User: The target is 3-dehydroquinate dehydratase from a Marinimicrobia bacterium: MRILILHGPNMNLFGIESAKAGEKLTLDKINQYIRKYIRDKNTSIKIMQTHNETKAVSYLHKNRNKFDGLIMTPGSWSNNAYILNESLEIIDLDYVIINKTKYHDSDIFSPSKDIYNENILLSFEKAVDYFLNKIEDE

The starting minibinder, 69 residues long, is: SLAERLRAMPDEQFDEVFRQYDAAQAEFDREHGGPAAEPGDQYASVVFKNDEDLEPDEVAILLRVLAEQ

This is the structural model for those sequences.
């Protein structure tokens, strides 16, 4: 199993949002947690973060055959990333979305799973487990 | 293999290796126009089950980081 994790706009600033809630969770710590979670599992991950939709699209075009699944934290891309959504549909890449908040007003994307948890680390576990359980059933 | 070596590491060493890998990959991308080439963009990180899941440049970077341990 080969998974791309794509963090969208402002995920690099997650530590600021976490601190406002009285917690000390940064994107680096999220990614560290994910690496340790998958360490003993039959999967490979690649992680990137960008605010640039065009860069994300170009990366997916170039690398469309190198991943079996995508985990995305789209943030505001859920409201405006029409090109990224079209690319995901054309490539037919299985993907899941992790939301930072329980409620959102727009959903451009059509993921296999739309995940929310107050503890975002558990959302990433659930996202990884979705792909791992899928492979074992095949 | 690189995968076996990484699986055998203590947790603290594993975390440090990938912290150093992430910094080295970001520098490589700035130099070569990769995913982390732009200001405000972060991360081009990997964890892998098999060595063949890595690109040649990712292998080179990881070997350099491991040599510095």
């Amino acid at each position: 199993m080969r998974i791309l994790i794509l963090h969208g706009p402002n995920m690099n600033l997650f530590g600021i949002e976490s601190a406002k809630a009285g917690e000390k969770l940064t994107l680096d710590k999220i990614n560290q947690y994910i690496r340790k979670y998958i360490r003993d599992k039959n999967t490979s991950i690649k992680i990137m973060q960008t605010h640039n939709e065009t860069k994300a699209v170009s990366y997916l075009h170039k690398n469309r055959n190198k991943f079996d699944g995508l985990i995305m934290t789209p943030g505001s891309w859920s409201n405006n990333a029409y090109i990224l959504n079209e690319s995901l549909e054309i490539i037919d890449l299985d993907y899941v979305i992790i939301n930072k908040t329980k409620y959102h007003d727009s959903d451009i994307f059509s993921p296999s799973k739309d995940i929310y948890n107050e503890n975002i680390l558990l959302s990433f576990e659930k996202a990884v487990d979705y792909f791992l359980n899928k492979i074992e059933d095949e | 293999s690189l995968a076996e070596r990484l699986r055998a590491m203590p947790d603290e060493q594993f975390d440090e290796v990938f912290r150093q890998y992430d910094a080295a990959q970001a520098e490589f991308d700035r130099e070569h126009g990769g995913p982390a080439a732009e200001p405000g963009d972060q991360y081009a990180s990997v964890v892998f089950k098999n060595d063949e899941d890595l690109e040649p440049d990712e292998v080179a970077i990881l070997l350099r980081v491991l040599a510095e341990q």

Where does it sit?

Expert: It covers a target helix bearing Arg35, Lys36 and Arg39, the strand from Thr43 to Thr50, and another helix bearing Lys55 and Tyr59. The binder's second helix meets the first of these, its short strand pairs with the target's strand, and a long loop reaches the Lys55 helix. All structures and outcomes here are computed rather than measured, so real binding may differ.

User: What does editing the binder's tyrosine 43 to asparagine do?

Expert: Predicted binding is unchanged. In the long loop, Tyr43 only grazes target Ile47 and Met48, and asparagine grazes just Ile47, so there seems little to lose. The starting design remains the baseline, the best so far, on which each variant is built.

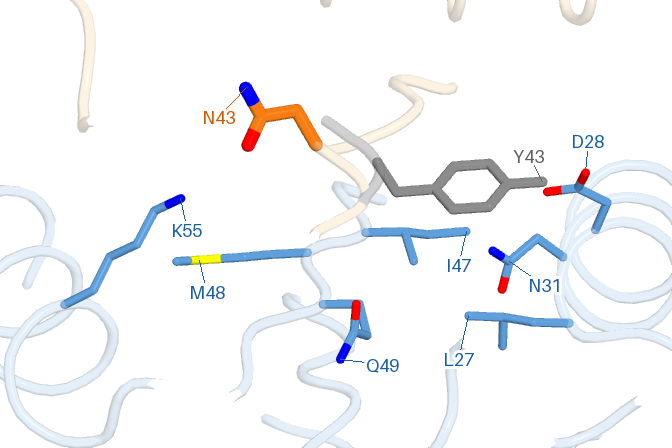
Tyrosine 43 to asparagine, with the old side chain gray, the new one orange, and target residues including Ile47 and Met48 blue. Only one of the repeated predictions is pictured each time, with dashes for its possible hydrogen bonds; some don't hold up in repeat predictions, and the text doesn't count them.

User: And aspartate 53 to glutamate?

Expert: It ranks level with the baseline. Either acid at this loop position hydrogen-bonds to target Ser44, though the longer one lies less snugly against it. Binder Glu38 gains a salt bridge to target Lys55, without evident benefit.

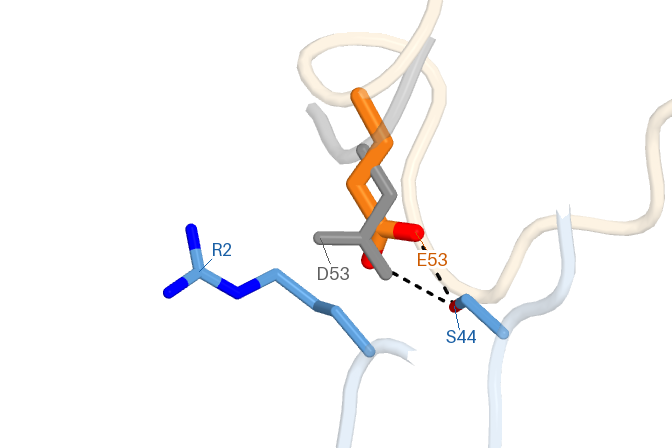
Aspartate 53 to glutamate, near target Arg2 and Ser44.

User: What about aspartate 41 to tyrosine with valine 47 to isoleucine?

Expert: The pair scores about the same and is not kept. Loop residue 41 trades hydrogen bonds to target Thr50 and His51 and a salt bridge to Lys55 for contact with Leu27 and Gln49 and a hydrogen bond to Asp28. On the binder's strand, Ile47 keeps target Ile38 but loses Arg35 and Ile45. Gains and losses may cancel.

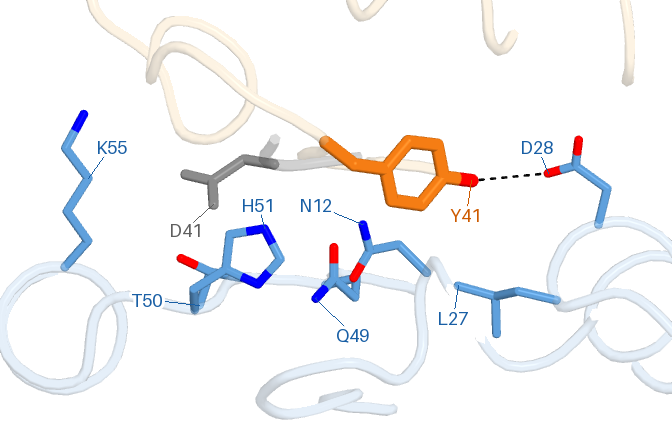
Aspartate 41 to tyrosine, among target Leu27, Asp28, Thr50 and His51.

User: Proline 35 to tryptophan?

Expert: This variant comes out ahead in the prediction and becomes the baseline. The loop proline rests on target Tyr59 and hydrogen-bonds through its backbone to Lys55. Tryptophan keeps both contacts, spreads over target Met48, Gln49, Thr50 and Lys55, and hydrogen-bonds to the Gln49 backbone. Its broad ring probably fills space between strand and helix that proline leaves open.

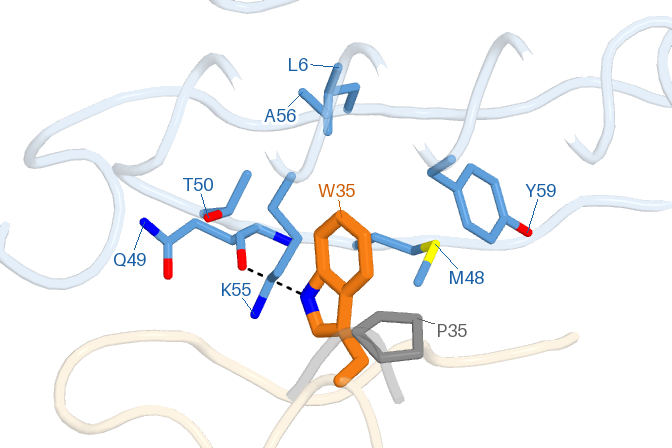
Proline 35 to tryptophan, beside target Met48, Gln49, Lys55 and Tyr59.

User: How does leucine 6 to isoleucine fare?

Expert: The ranking holds steady, so leucine stays. This first-helix residue bonds to target Arg39 through its backbone, which either side chain allows. Elsewhere, binder Ser45 loses its hydrogen bond to target Arg35 at no apparent cost.

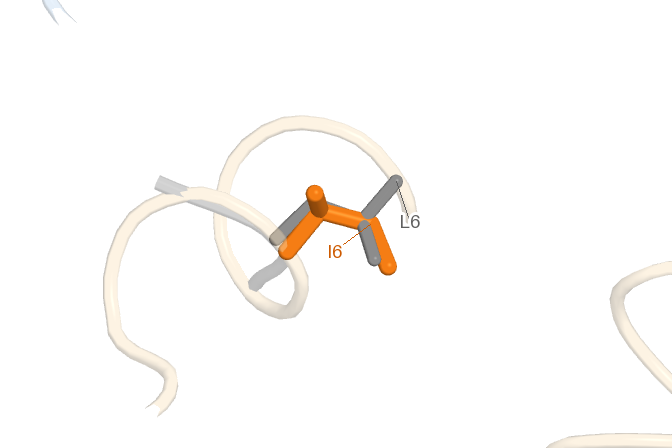
Leucine 6 to isoleucine, with no target residue near enough to draw.

User: Phenylalanine 14 to tyrosine?

Expert: It ties with the baseline. Phe14, in the second helix, lies against target Arg35, Lys36 and Arg39. Tyrosine keeps both arginines, loses Lys36 and adds a hydrogen bond to the Arg35 backbone, apparently an even exchange.

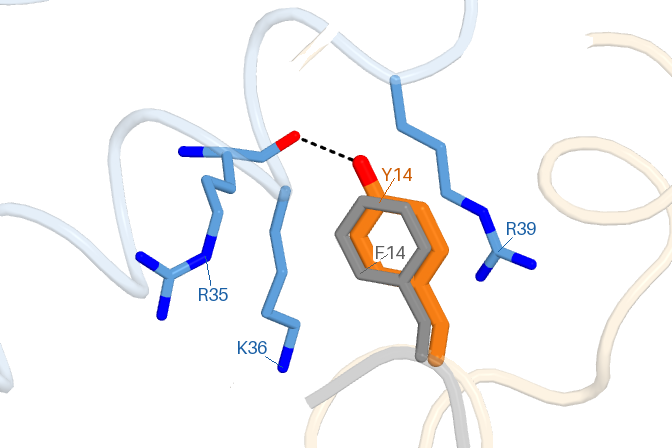
Phenylalanine 14 to tyrosine, facing target Arg35, Lys36 and Arg39.

User: What happens with tryptophan 35 to aspartate plus valine 47 to leucine?

Expert: Predicted binding is reduced. Aspartate touches only target Lys55, giving up the rest of the tryptophan's patch. Leucine preserves valine's contacts with target Arg35, Ile38 and Ile45. That points to the missing ring, although neither edit is tested alone.

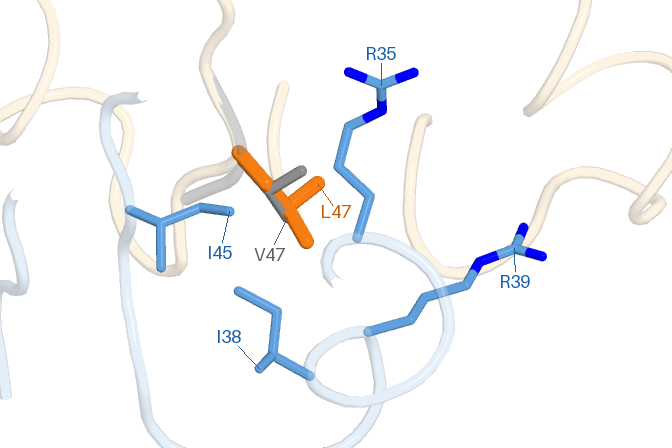
Valine 47 to leucine, near target Arg35, Ile38 and Ile45.

User: And phenylalanine 18 to arginine?

Expert: This one scores below the baseline. Phe18, on the second helix, leans on target Arg35. Arginine still reaches it but puts positive charge beside positive charge, a likely source of repulsion. Binder Phe14 and Asp15 also lose their close fit against target Lys36.

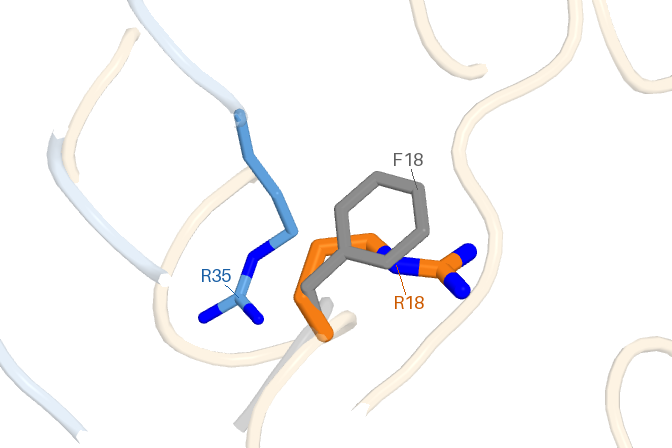
Phenylalanine 18 to arginine, next to target Arg35.

User: Tryptophan 35 to valine, together with valine 46 to lysine?

Expert: The variant ranks far worse. No reliable placement of the binder emerges, so its new contacts are unknown. Valine is too small to cover the tryptophan's patch, and strand residue 46 adjoins target Lys46 in the baseline, where another lysine might be repelled. Either edit or both could be responsible.

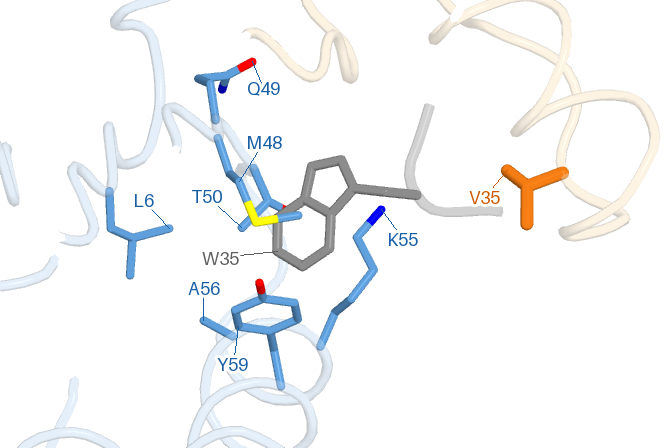
Tryptophan 35 to valine, with the variant overlaid on the baseline pose near target Met48, Lys55 and Tyr59.

User: What does glutamate 58 to threonine do?

Expert: It leaves predicted binding about where it is, and glutamate stays. Glu58, in the third helix, forms a salt bridge with target Lys46, while threonine makes no lasting target contact. That bridge appears dispensable.

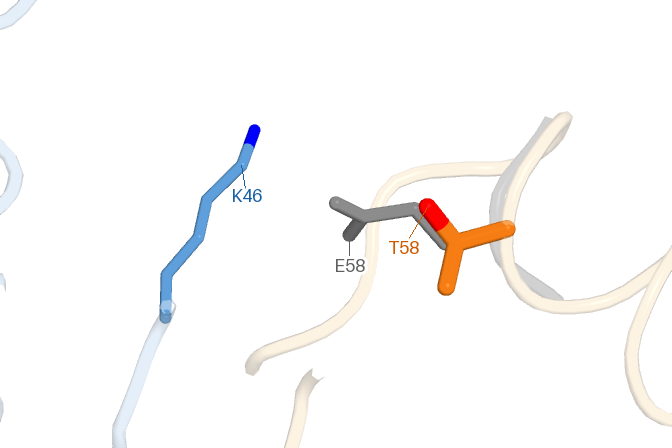
Glutamate 58 to threonine, near target Lys46.

User: Aspartate 11 to glutamine?

Expert: This edit is predicted to improve binding, and it joins Trp35 in the baseline. Asp11, in the second helix, forms a salt bridge with target Arg39. The longer, neutral glutamine hydrogen-bonds to that arginine and also lies along target Lys36. Reaching both seems to outweigh the contacts that binder Phe14 and Asp15 lose with that lysine, including a salt bridge.

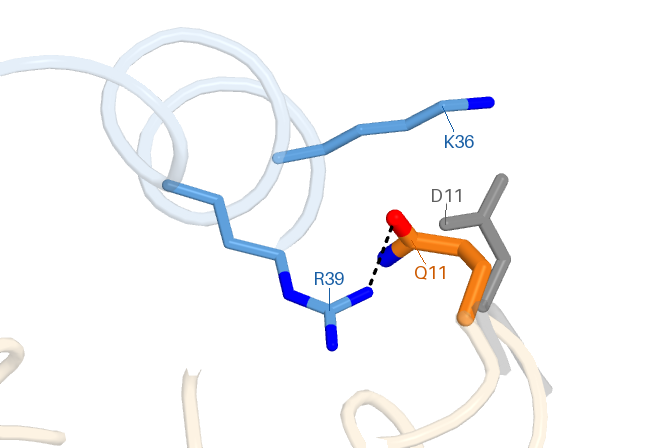
Aspartate 11 to glutamine, beside target Lys36 and Arg39.

User: How about glutamate 58 to phenylalanine?

Expert: It comes out far behind in the prediction. Phenylalanine loses the bridge to target Lys46 and finds no stable partner, but the same is true of threonine, which is tolerated. Here, however, backbone hydrogen bonds from binder Ser45 to target Ile47 and from binder Lys49 to target Ser44 also vanish. The bulky ring may disturb the strand pairing indirectly.

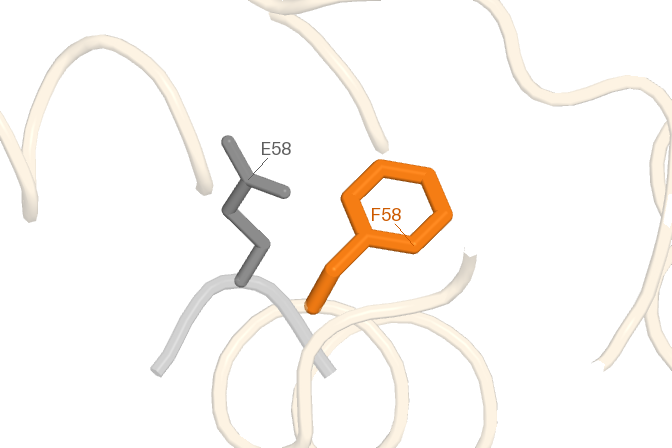
Glutamate 58 to phenylalanine, with the old binder overlaid on the new pose and no target residue near enough to draw.

User: Glutamine 42 to arginine with tyrosine 43 to isoleucine?

Expert: They rank alongside the baseline and are not carried forward. Arginine retains the loop's backbone bonds to target Gln49, adding contact with Asn12 and Leu27 and a salt bridge to Asp28. Isoleucine keeps target Met48 but loses Lys46. Extra contacts need not improve a prediction.

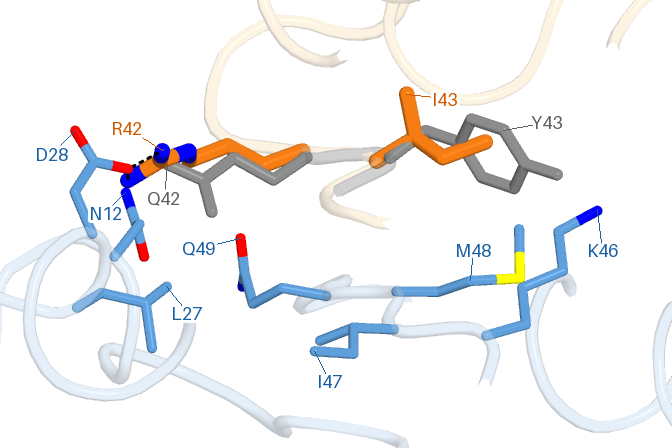
Glutamine 42 to arginine and tyrosine 43 to isoleucine, near target Asp28, Met48 and Gln49.

User: Phenylalanine 48 to proline with lysine 49 to tyrosine?

Expert: Predicted binding is improved, and both edits enter the baseline. In the loop after the binder's strand, residue 48 only skims the target before and after. Lys49 touches target Asn42 and bonds through its backbone to Ser44, whereas tyrosine lies across Asn42, Thr43 and Ser44 and hydrogen-bonds to Asn42. The ring may add useful surface and proline may stiffen the loop, but their shares cannot be separated.

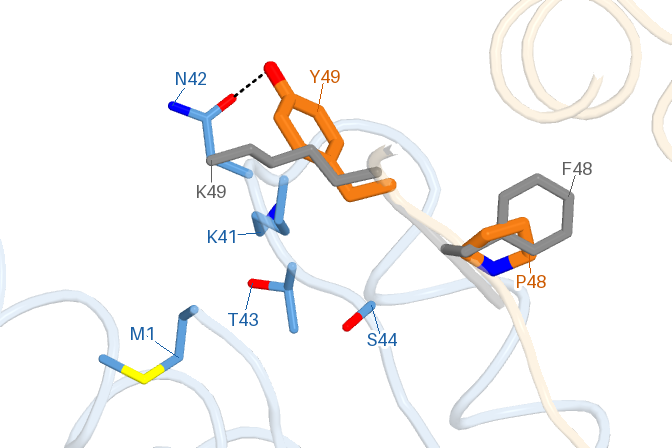
Phenylalanine 48 to proline and lysine 49 to tyrosine, by target Asn42, Thr43 and Ser44.

User: What of arginine 7 to tyrosine plus alanine 44 to isoleucine?

Expert: Together they rank worse. In the first helix, Tyr7 keeps the backbone bond to target Arg39 and also rests against it. Loop residue Ala44 hardly reaches the target, while isoleucine meets target Asn31, Ile47 and Met48 and pairs with the Ile47 backbone. Binder Gly40 loses its bond to target Asn12, but contacts mostly grow and do not readily explain the result.

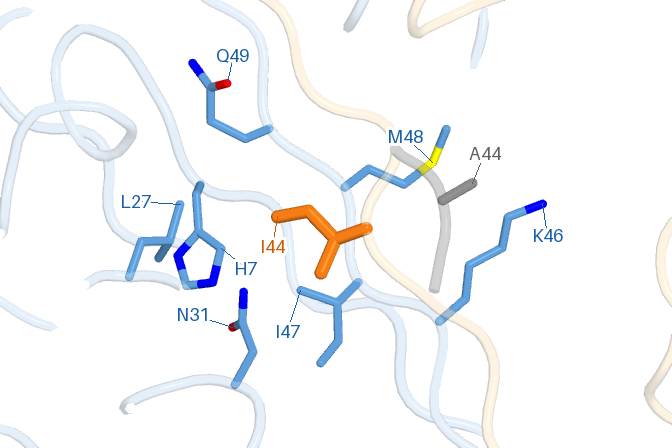
Alanine 44 to isoleucine, among target Asn31, Ile47 and Met48.

User: And tryptophan 35 to proline, restoring the original?

Expert: The reversal is predicted to impair binding. Proline merely brushes target Lys55, leaving the tryptophan's patch around Met48 and Tyr59 uncovered. Made alone, this edit shows that the prediction still favors tryptophan in the updated baseline.

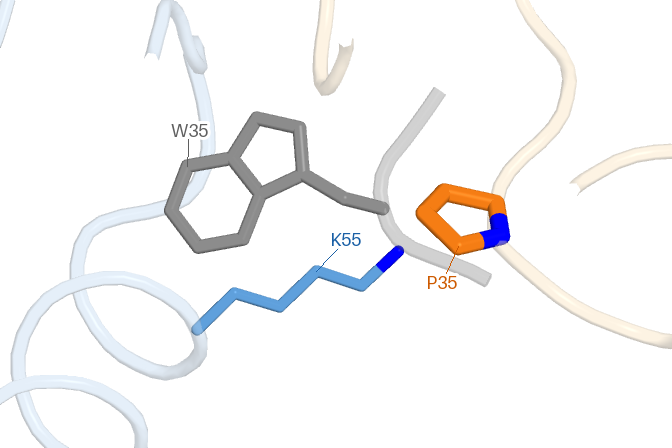
Tryptophan 35 to proline, with the old binder overlaid on the new pose near target Lys55.

User: Glutamine 42 to tyrosine and valine 46 to phenylalanine?

Expert: This variant scores below the baseline. Tyr42 leaves target Asn12 for Leu27 and Asn31, keeping only part of the backbone bonding to Gln49. Phe46 presses on target Ile45 and Lys46, which valine only grazes. Binder Ser45 loses its backbone pairing with target Ile47, so the added bulk may unsettle the strand, though neither edit can be singled out.

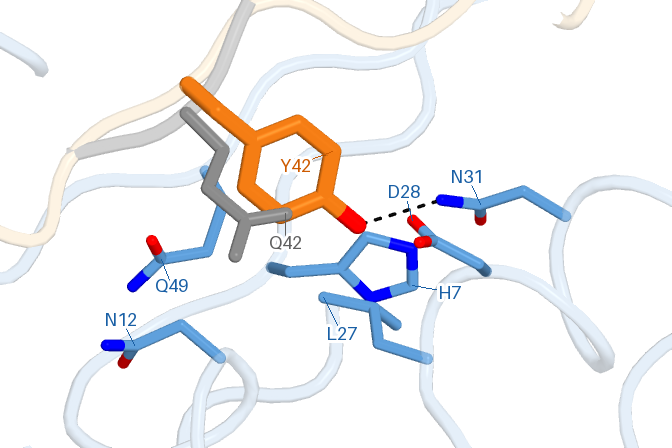
Glutamine 42 to tyrosine, near target Asn12, Leu27, Asn31 and Gln49.

User: Serine 45 to arginine?

Expert: Predicted binding is sharply reduced. The small strand serine hydrogen-bonds to target Arg35. Arginine keeps the backbone pairing with target Ile47 and gains a salt bridge to Asp28, but brings its positive charge close to Arg35. Binder Asp15 also loses hold of target Gln32. Repulsion and crowding plausibly outweigh the new bridge.

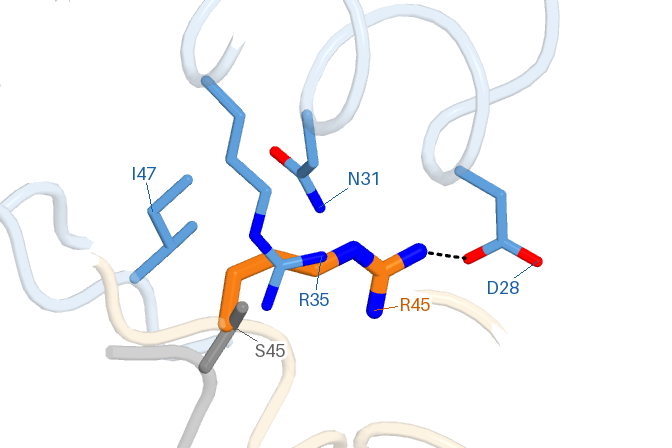
Serine 45 to arginine, among target Asp28, Asn31, Arg35 and Ile47.

User: Glutamine 11 to leucine?

Expert: It comes out behind in the prediction. Leucine touches target Lys36 and Arg39 but cannot form glutamine's hydrogen bond to the arginine, and a restored salt bridge from binder Asp15 to target Lys36 does not compensate. Taken with aspartate, this suggests that position 11 benefits from both reach and a polar tip.

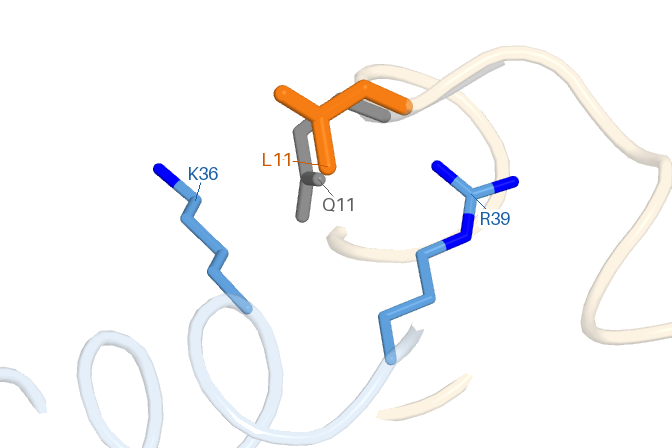
Glutamine 11 to leucine, beside target Lys36 and Arg39.

User: Which design ranks best overall?

Expert: The one carrying proline 35 to tryptophan, aspartate 11 to glutamine, phenylalanine 48 to proline and lysine 49 to tyrosine. It ranks far better than the start, with a confidently predicted interface.

Its sequence is: SLAERLRAMPQEQFDEVFRQYDAAQAEFDREHGGWAAEPGDQYASVVPYNDEDLEPDEVAILLRVLAEQ

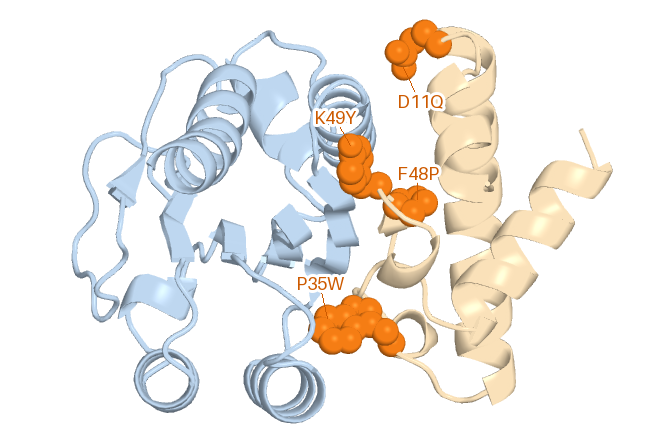
The final complex, with the target pale blue, the binder pale orange and side chains that differ from the start as orange spheres.

User: So what does this target want from a binder?

Expert: The predictions favor tryptophan at binder position 35, spanning target Met48, Lys55 and Tyr59, and glutamine at 11, reaching target Lys36 and Arg39. They also favor Pro48 and Tyr49 as a pair, with the tyrosine covering target Asn42 to Ser44.

Around target Arg35, the best design keeps aromatic rings at binder positions 14 and 18, an acid at 22, a small polar serine at 45 and an aliphatic side chain at 47. Those last two positions also pair their backbones with the target's strand. Binder positions 6, 43 and 53 tolerate the substitutions tried.

The predictions disfavor arginine at binder positions 18 or 45, close to target Arg35, as well as a small residue at 35, leucine at 11 and phenylalanine at 58. Added bulk in or beside the binder's strand also calls for caution, especially when new side-chain contacts come at the expense of backbone pairing.